The target is the fibrinogen C-terminal domain of human contactin-associated protein-like 4: NSIYEQSCEAYKHRGNTSGFYYIDSDGSGPLEPFLLYCNMTETAWTIIQHNGSDLTRVRNTNPENPYAGFFEYVASMEQLQATINRAEHCEQEFTYYCKKSRLVNKQDGTPLSWWVGRTNETQTYWGGSSPDLQKCTCGLEGNCIDSQYYCNCDADRNEWTNDTGLLAYKEHLPVTKIVITDTGRLHSEAAYKLGPLLCQGDRSFW

The starting design is a 63-residue minibinder: MIKFSEEALNDARRLARLLRGESMEEAKKVFEKMFKPDMNDEEFEEMYKLFLKFLEEEKKKNR

Predicted structure:
Amino acid sequence: NSIYEQSCEAYKHRGNTSGFYYIDSDGSGPLEPFLLYCNMTETAWTIIQHNGSDLTRVRNTNPENPYAGFFEYVASMEQLQATINRAEHCEQEFTYYCKKSRLVNKQDGTPLSWWVGRTNETQTYWGGSSPDLQKCTCGLEGNCIDSQYYCNCDADRNEWTNDTGLLAYKEHLPVTKIVITDTGRLHSEAAYKLGPLLCQGDRSFW
Amino acid sequence: MIKFSEEALNDARRLARLLRGESMEEAKKVFEKMFKPDMNDEEFEEMYKLFLKFLEEEKKKNR
Repeated sequence: NSIYEQSCEAYKHRGNTSGFYYIDSDGSGPLEPFLLYCNMTETAWTIIQHNGSDLTRVRNTNPENPYAGFFEYVASMEQLQATINRAEHCEQEFTYYCKKSRLVNKQDGTPLSWWVGRTNETQTYWGGSSPDLQKCTCGLEGNCIDSQYYCNCDADRNEWTNDTGLLAYKEHLPVTKIVITDTGRLHSEAAYKLGPLLCQGDRSFW
Repeated sequence: MIKFSEEALNDARRLARLLRGESMEEAKKVFEKMFKPDMNDEEFEEMYKLFLKFLEEEKKKNR
């Protein structure tokens, strides 16, 4: 008997347009409804923000003195899990701007940066939906600035580049922690940005 | 008159090339975050003008 829908997709089916809506992910269950933005201009996207800065500069790290960034979301982990499980697809964008700063040093296989998501496990992919592939989006597409590496930043050049990717394996989302260790060498510069969690669809309709 | 080393100018131009496809708002945020801490206000404002010029040049190449 909840007066709130369980997803942005359900509001769209009712004829609503984009805006803020209370979502009750488990219906009449124990989870409290919470306010989210629904982007329903085409398909319905649920947008879940976190408390992280838009762009964060990272300096003076090495493997023994790493940087760790933590992300808290506007919903409880239980609400997030219910929302993600109901959605057909979820993704989260990650961007790393770099100069003399590597993400994954493929040469020896040792990761220099990693993230942690909902499973509390370390993840070393930086794009796509294939967790076993230790690659950025350019590595998946075959268009990195140096074909010897699977991330633009791993070319370790003294010039600006970036790796931007959509993390799209919803079982690992959302990102809760990012660890960065390669920003302490001469001329190293880096900054990152993590987008909101974006979820699409409602499996109960299909 | 503020003079920048050739390497500093090339660094700003390389950043502009990287950011040519981004919104003006995003490009400004990245430039400010990366350059401002290493300059005084006068130096930053002059380099910012050059960065915007480089960015416009790079966007024209990408039409």

The target's site includes strand residues T56, R57, Y97, K99, T161, N162, A191 and K193, and loop residues D54, L55, R59, N158, E159, W160 and H187. Every structure and outcome here comes from prediction, not measurement. Each design is built on and compared with the best so far, the template.

Does R14->S/K33->F disrupt the binder's association with the target? No, predicted association improves greatly. The start has no reliable placement, whereas now S14 on helix 1 sits against target E159 and W160, hydrogen-bonding to the latter's backbone. F33 on helix 2 lies across target L55, T56 and R57, and its backbone bonds to R57. Shedding two long, positive side chains may let the helices settle, though neither edit can be credited alone. Both enter the template.

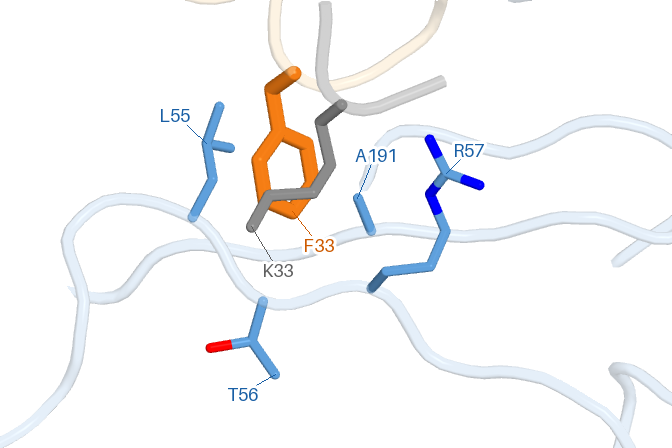
K33->F beside target L55, T56, R57 and A191, with the old side chain gray, the new one orange and target residues blue. Only one of the repeated predictions is pictured each time, with dashes for its possible hydrogen bonds; the text follows the consensus of the predictions, so the two can differ.

Would ordering S14->T/L18->I give us a better binder? No, a slightly worse one is predicted. T14 keeps the backbone bond but stops packing against target W160, while I18 on helix 1 meets the same residues as leucine. Threonine's extra methyl may fit poorly, but the paired edits leave that uncertain.

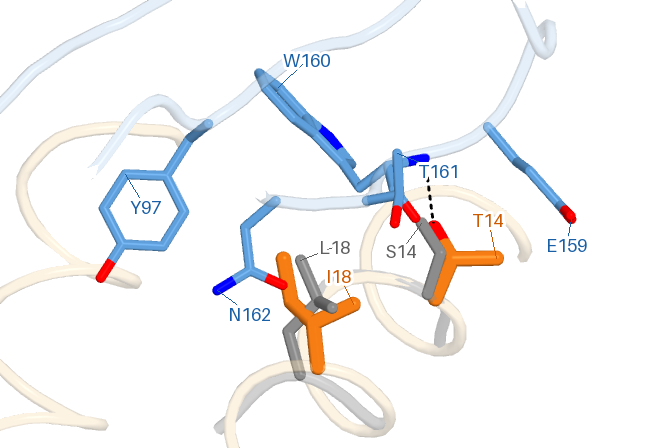
S14->T/L18->I with target Y97, E159, W160, T161 and N162.

Is S14->M likely to gain or lose affinity? It is expected to lose. Methionine still touches target E159 but gives up both packing and hydrogen bonding with W160, suggesting that a long, nonpolar chain cannot replace the small hydroxyl-bearing one.

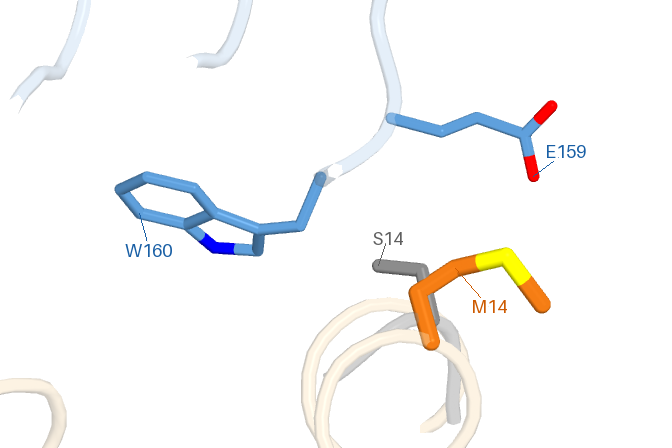
S14->M beside target E159 and W160.

Is N10->Y an upgrade or a downgrade? Neither; predicted binding moves sideways. On helix 1, N10 only grazes target N158 and E159. Tyrosine packs against and hydrogen-bonds to E159, but losses elsewhere, including binder E7's salt bridge to target K99, may cancel the gain.

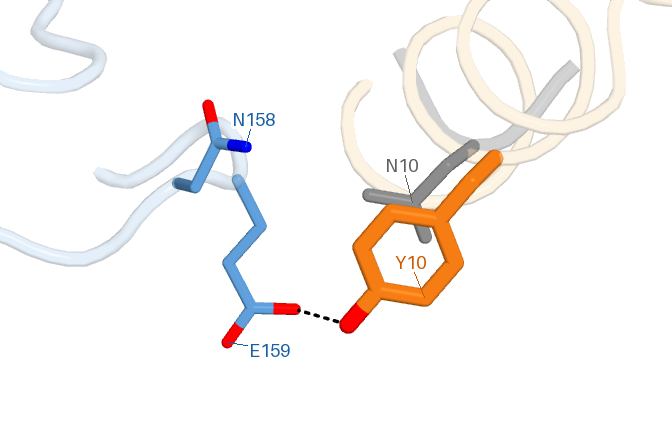
N10->Y beside target N158 and E159.

In which direction does S14->F push binding? Sharply downward, in the prediction. Serine nestles against target E159 and W160; with phenylalanine, the binder cannot be placed reliably. The ring is probably too bulky for so close an approach.

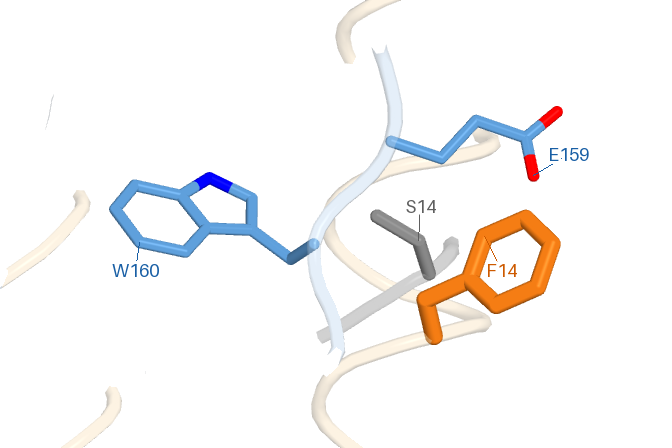
S14->F with target E159 and W160.

Does M34->E disrupt association? Yes, the predicted disruption is severe. M34 on helix 2 rests on target Y97, W160 and A191. Glutamate keeps only W160 of these and, despite a new salt bridge to target R57, lies near the target's negative E189. This largely nonpolar patch seems a poor home for a carboxylate.

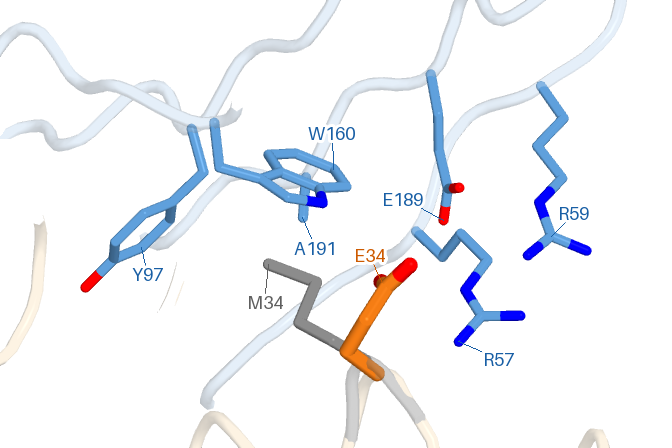
M34->E among target R57, Y97, W160, E189 and A191.

Would we get a better binder by ordering S14->K/F35->Q? No, a far worse one is predicted, with no dependable bound arrangement. Serine's hydroxyl is gone, and although F35 on helix 2 has no consistent target contact, it might support the binder's fold. Either edit could be responsible.

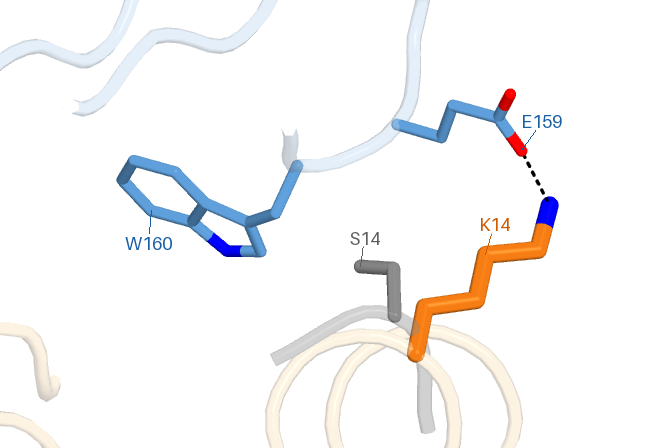
S14->K beside target E159 and W160.

Should E26->F gain or lose affinity? It is predicted to lose a great deal. E26 on helix 2 forms a salt bridge with target K193, although it lies near the like-charged D54. Phenylalanine merely leans on K193, and binder E7 and D11 lose contacts with target K99. That K193 now lacks this polar partner may explain the drop.

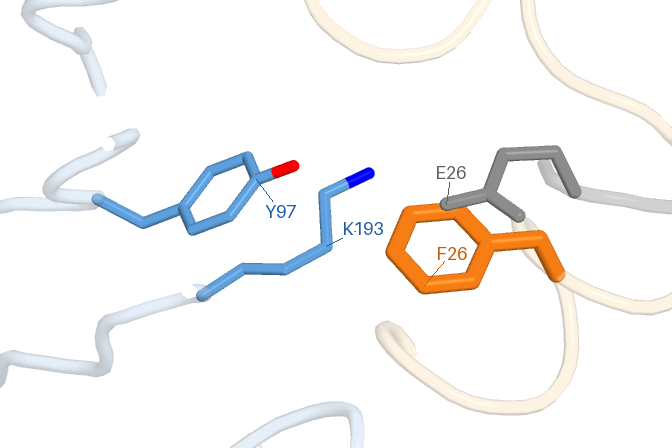
E26->F with target Y97 and K193.

For binding, is M34->F an upgrade or a downgrade? A predicted upgrade, and it joins the template. Phenylalanine retains methionine's backbone bond to target R57 and its packing with Y97, W160 and A191. The unchanged partners do not explain the gain, though a rigid ring may fill this aromatic patch better.

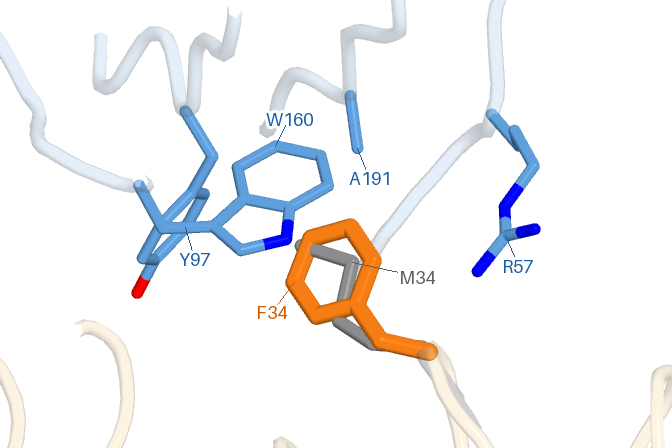
M34->F among target R57, Y97, W160 and A191.

Which way does S14->K alone push binding? Steeply downward, as modelled. Lysine bonds to the backbone of target N158 and still touches E159, but abandons W160. As with methionine, a long chain seems unable to reproduce serine's close fit.

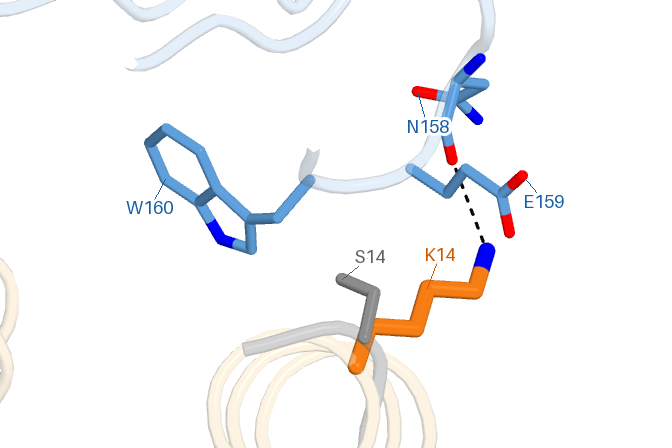
S14->K with target N158, E159 and W160.

Does D38->L disrupt association? No, predicted association is about the same. D38 on helix 2 forms salt bridges with target R57 and R59, while leucine makes no lasting contact. Such bridges may add little overall because water competes for the charges. The template keeps D38.

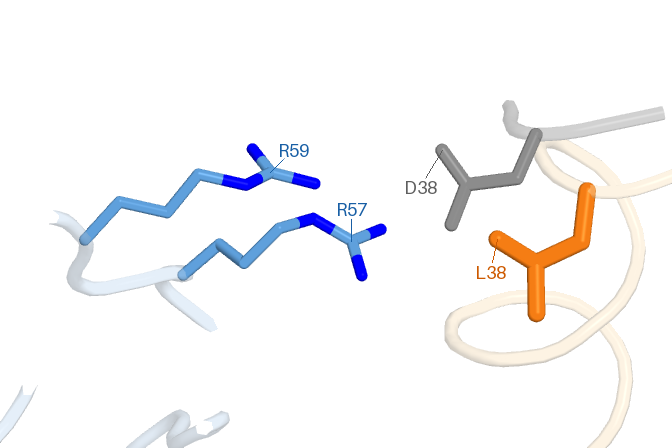
D38->L beside target R57 and R59.

Would ordering V30->I/N40->S buy us a better binder? No, an equivalent one is expected. On helix 2, isoleucine only brushes target L55 and Y97, as valine does, and binder loop position 40 has no stable partner either way. Neither edit appears to alter much that matters, and neither is kept.

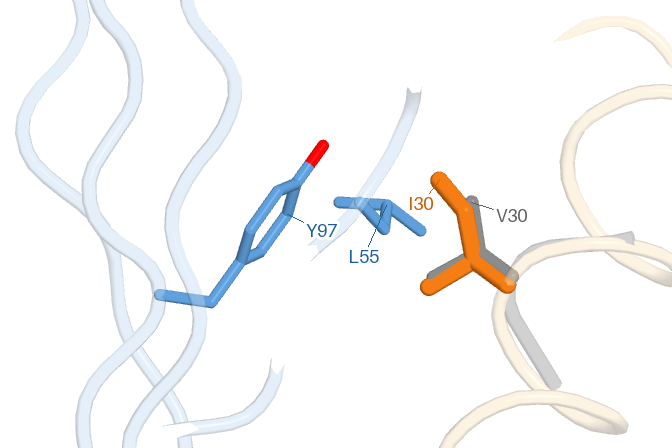
V30->I near target L55 and Y97.

Is affinity likely to rise or fall with L18->K? It is predicted to fall a long way. Leucine contacts target Y97, T161 and N162, whereas lysine keeps only T161, adding a hydrogen bond there. That bond probably cannot repay the lost packing and the cost of drawing a charge out of water.

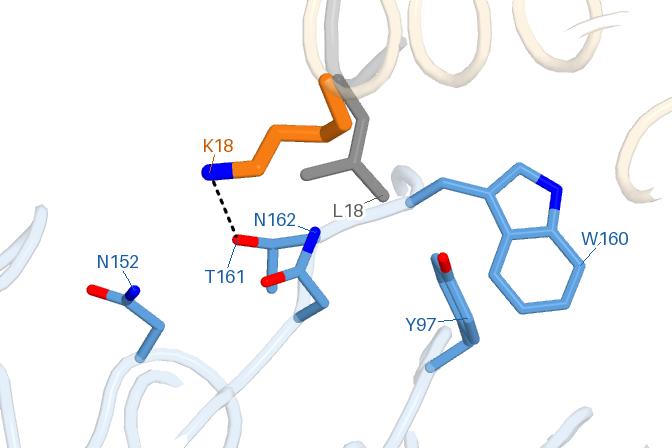
L18->K among target Y97, W160, T161 and N162.

Is L18->W/F34->E an upgrade or a downgrade? A large predicted downgrade, leaving no trustworthy placement. Both original side chains rest on target Y97, and F34 also on W160 and A191. Glutamate has already fared badly at binder position 34, so we cannot tell how much tryptophan's bulk contributes.

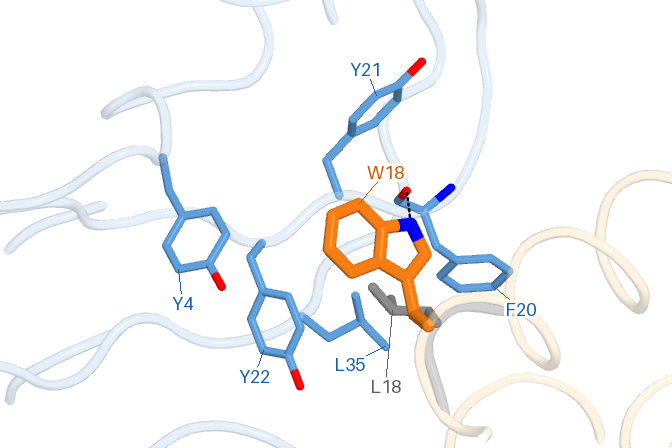
L18->W, with the old binder laid onto the new pose, near target Y4, F20, Y21, Y22 and L35.

In which direction does L18->I move binding? Upward, by prediction, and the template takes it. Isoleucine keeps target Y97, T161 and N162 and adds W160, while binder V30 settles against Y97. Branching nearer the backbone may suit this surface. This hints that T14 caused the earlier pair's slight loss, although that design also had M34.

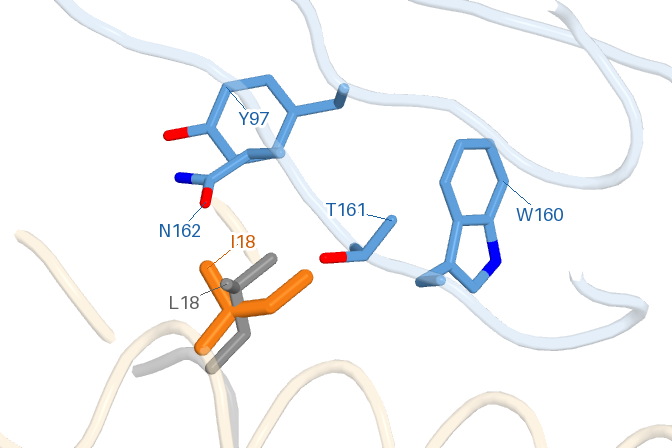
L18->I among target Y97, W160, T161 and N162.

Does L19->R/F34->M disrupt association? Yes, strongly, as computed. On helix 1, L19 scarcely reaches target Y97; arginine packs and hydrogen-bonds there but brings positive charge near target K193, whose salt bridge to binder E26 disappears. M34 also loses the ring's packing against target R57 and Y97. Undoing a favorable edit probably costs something, and repulsion may add to it.

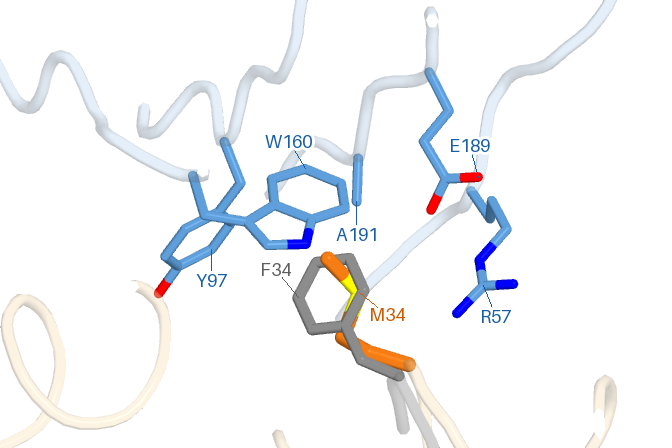
F34->M with target R57, Y97, W160, E189 and A191.

Would an order for F33->Y bring a better binder? No, the prediction is slightly worse. Tyrosine still covers target L55, T56 and R57 and adds a hydrogen bond to L55's backbone, but loses A191. The hydroxyl may shift the ring from its preferred seat.

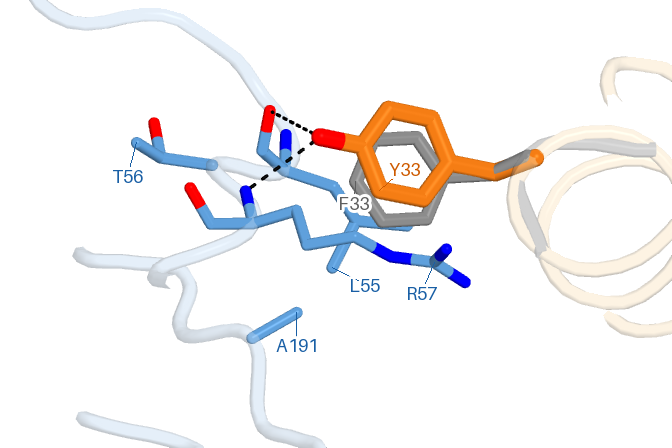
F33->Y beside target L55, T56, R57 and A191.

Is R17->H likely to gain or lose affinity? Neither; predicted affinity holds. R17 on helix 1 forms a salt bridge with target E159, and histidine finds no steady partner, so that bridge appears dispensable. The template stays unchanged.

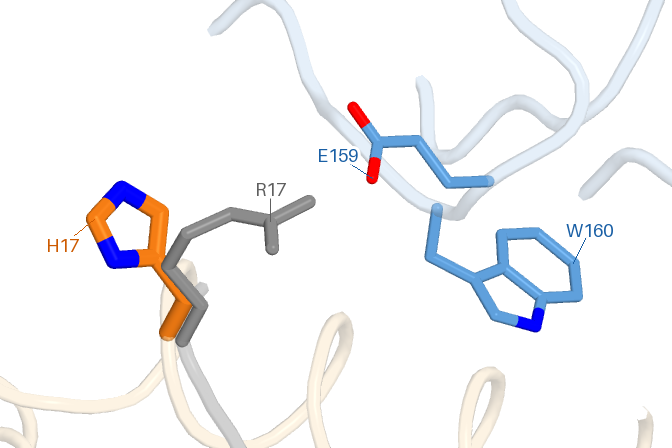
R17->H near target E159 and W160.

Is E26->Y an upgrade or a downgrade? It is a sideways move in predicted binding, and is not kept. The salt bridge to target K193 gives way to hydrogen bonds with Y97 and K193. Since phenylalanine fares so poorly here, albeit on an earlier template, a polar tip may matter more than a charge.

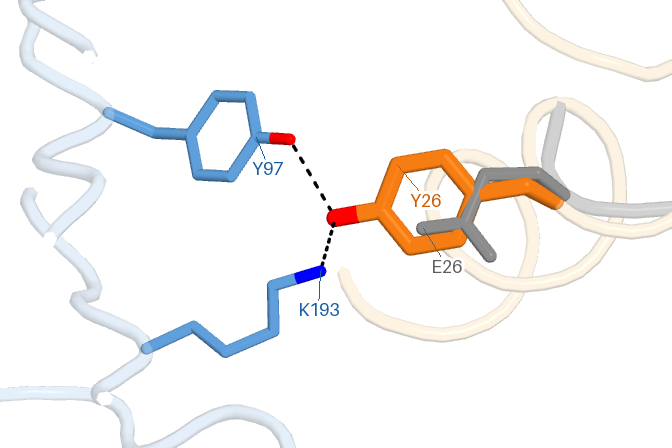
E26->Y with target Y97 and K193.

The best design overall carries R14->S/L18->I/K33->F/M34->F, has a confidently modelled interface and is predicted to bind far better than the start: MIKFSEEALNDARSLARILRGESMEEAKKVFEFFFKPDMNDEEFEEMYKLFLKFLEEEKKKNR

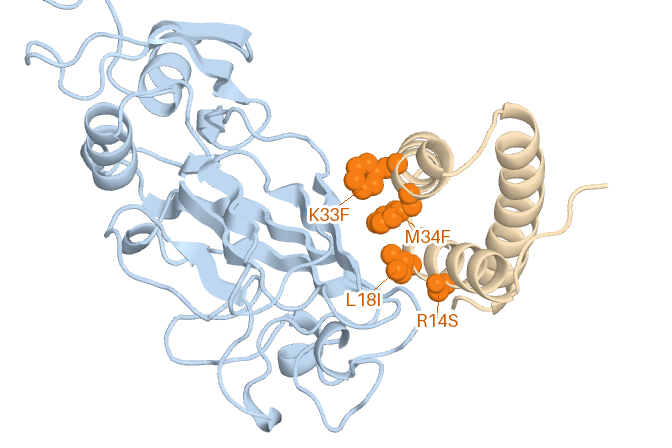
The whole final complex, with the target pale blue, the binder pale orange and side chains that differ from the start as orange spheres.

What, then, does this target want? The predictions favor close, nonpolar packing around target Y97 and W160, supplied by isoleucine at binder position 18 and phenylalanine at 34. They favor another phenylalanine at 33, lying along target L55 to R57, with the backbones of both phenylalanines bonding to R57. Binder position 14 does best with a small serine that reaches the backbone of target W160, and position 26 with a polar partner for target K193, either glutamate or tyrosine.

The predictions argue against larger side chains at binder position 14, lysine at 18, glutamate at 34 and phenylalanine at 26. Positions 10, 17, 30, 38 and 40 tolerate the edits tried, even where a salt bridge is lost, which suggests securing the central packing and backbone hydrogen bonds first.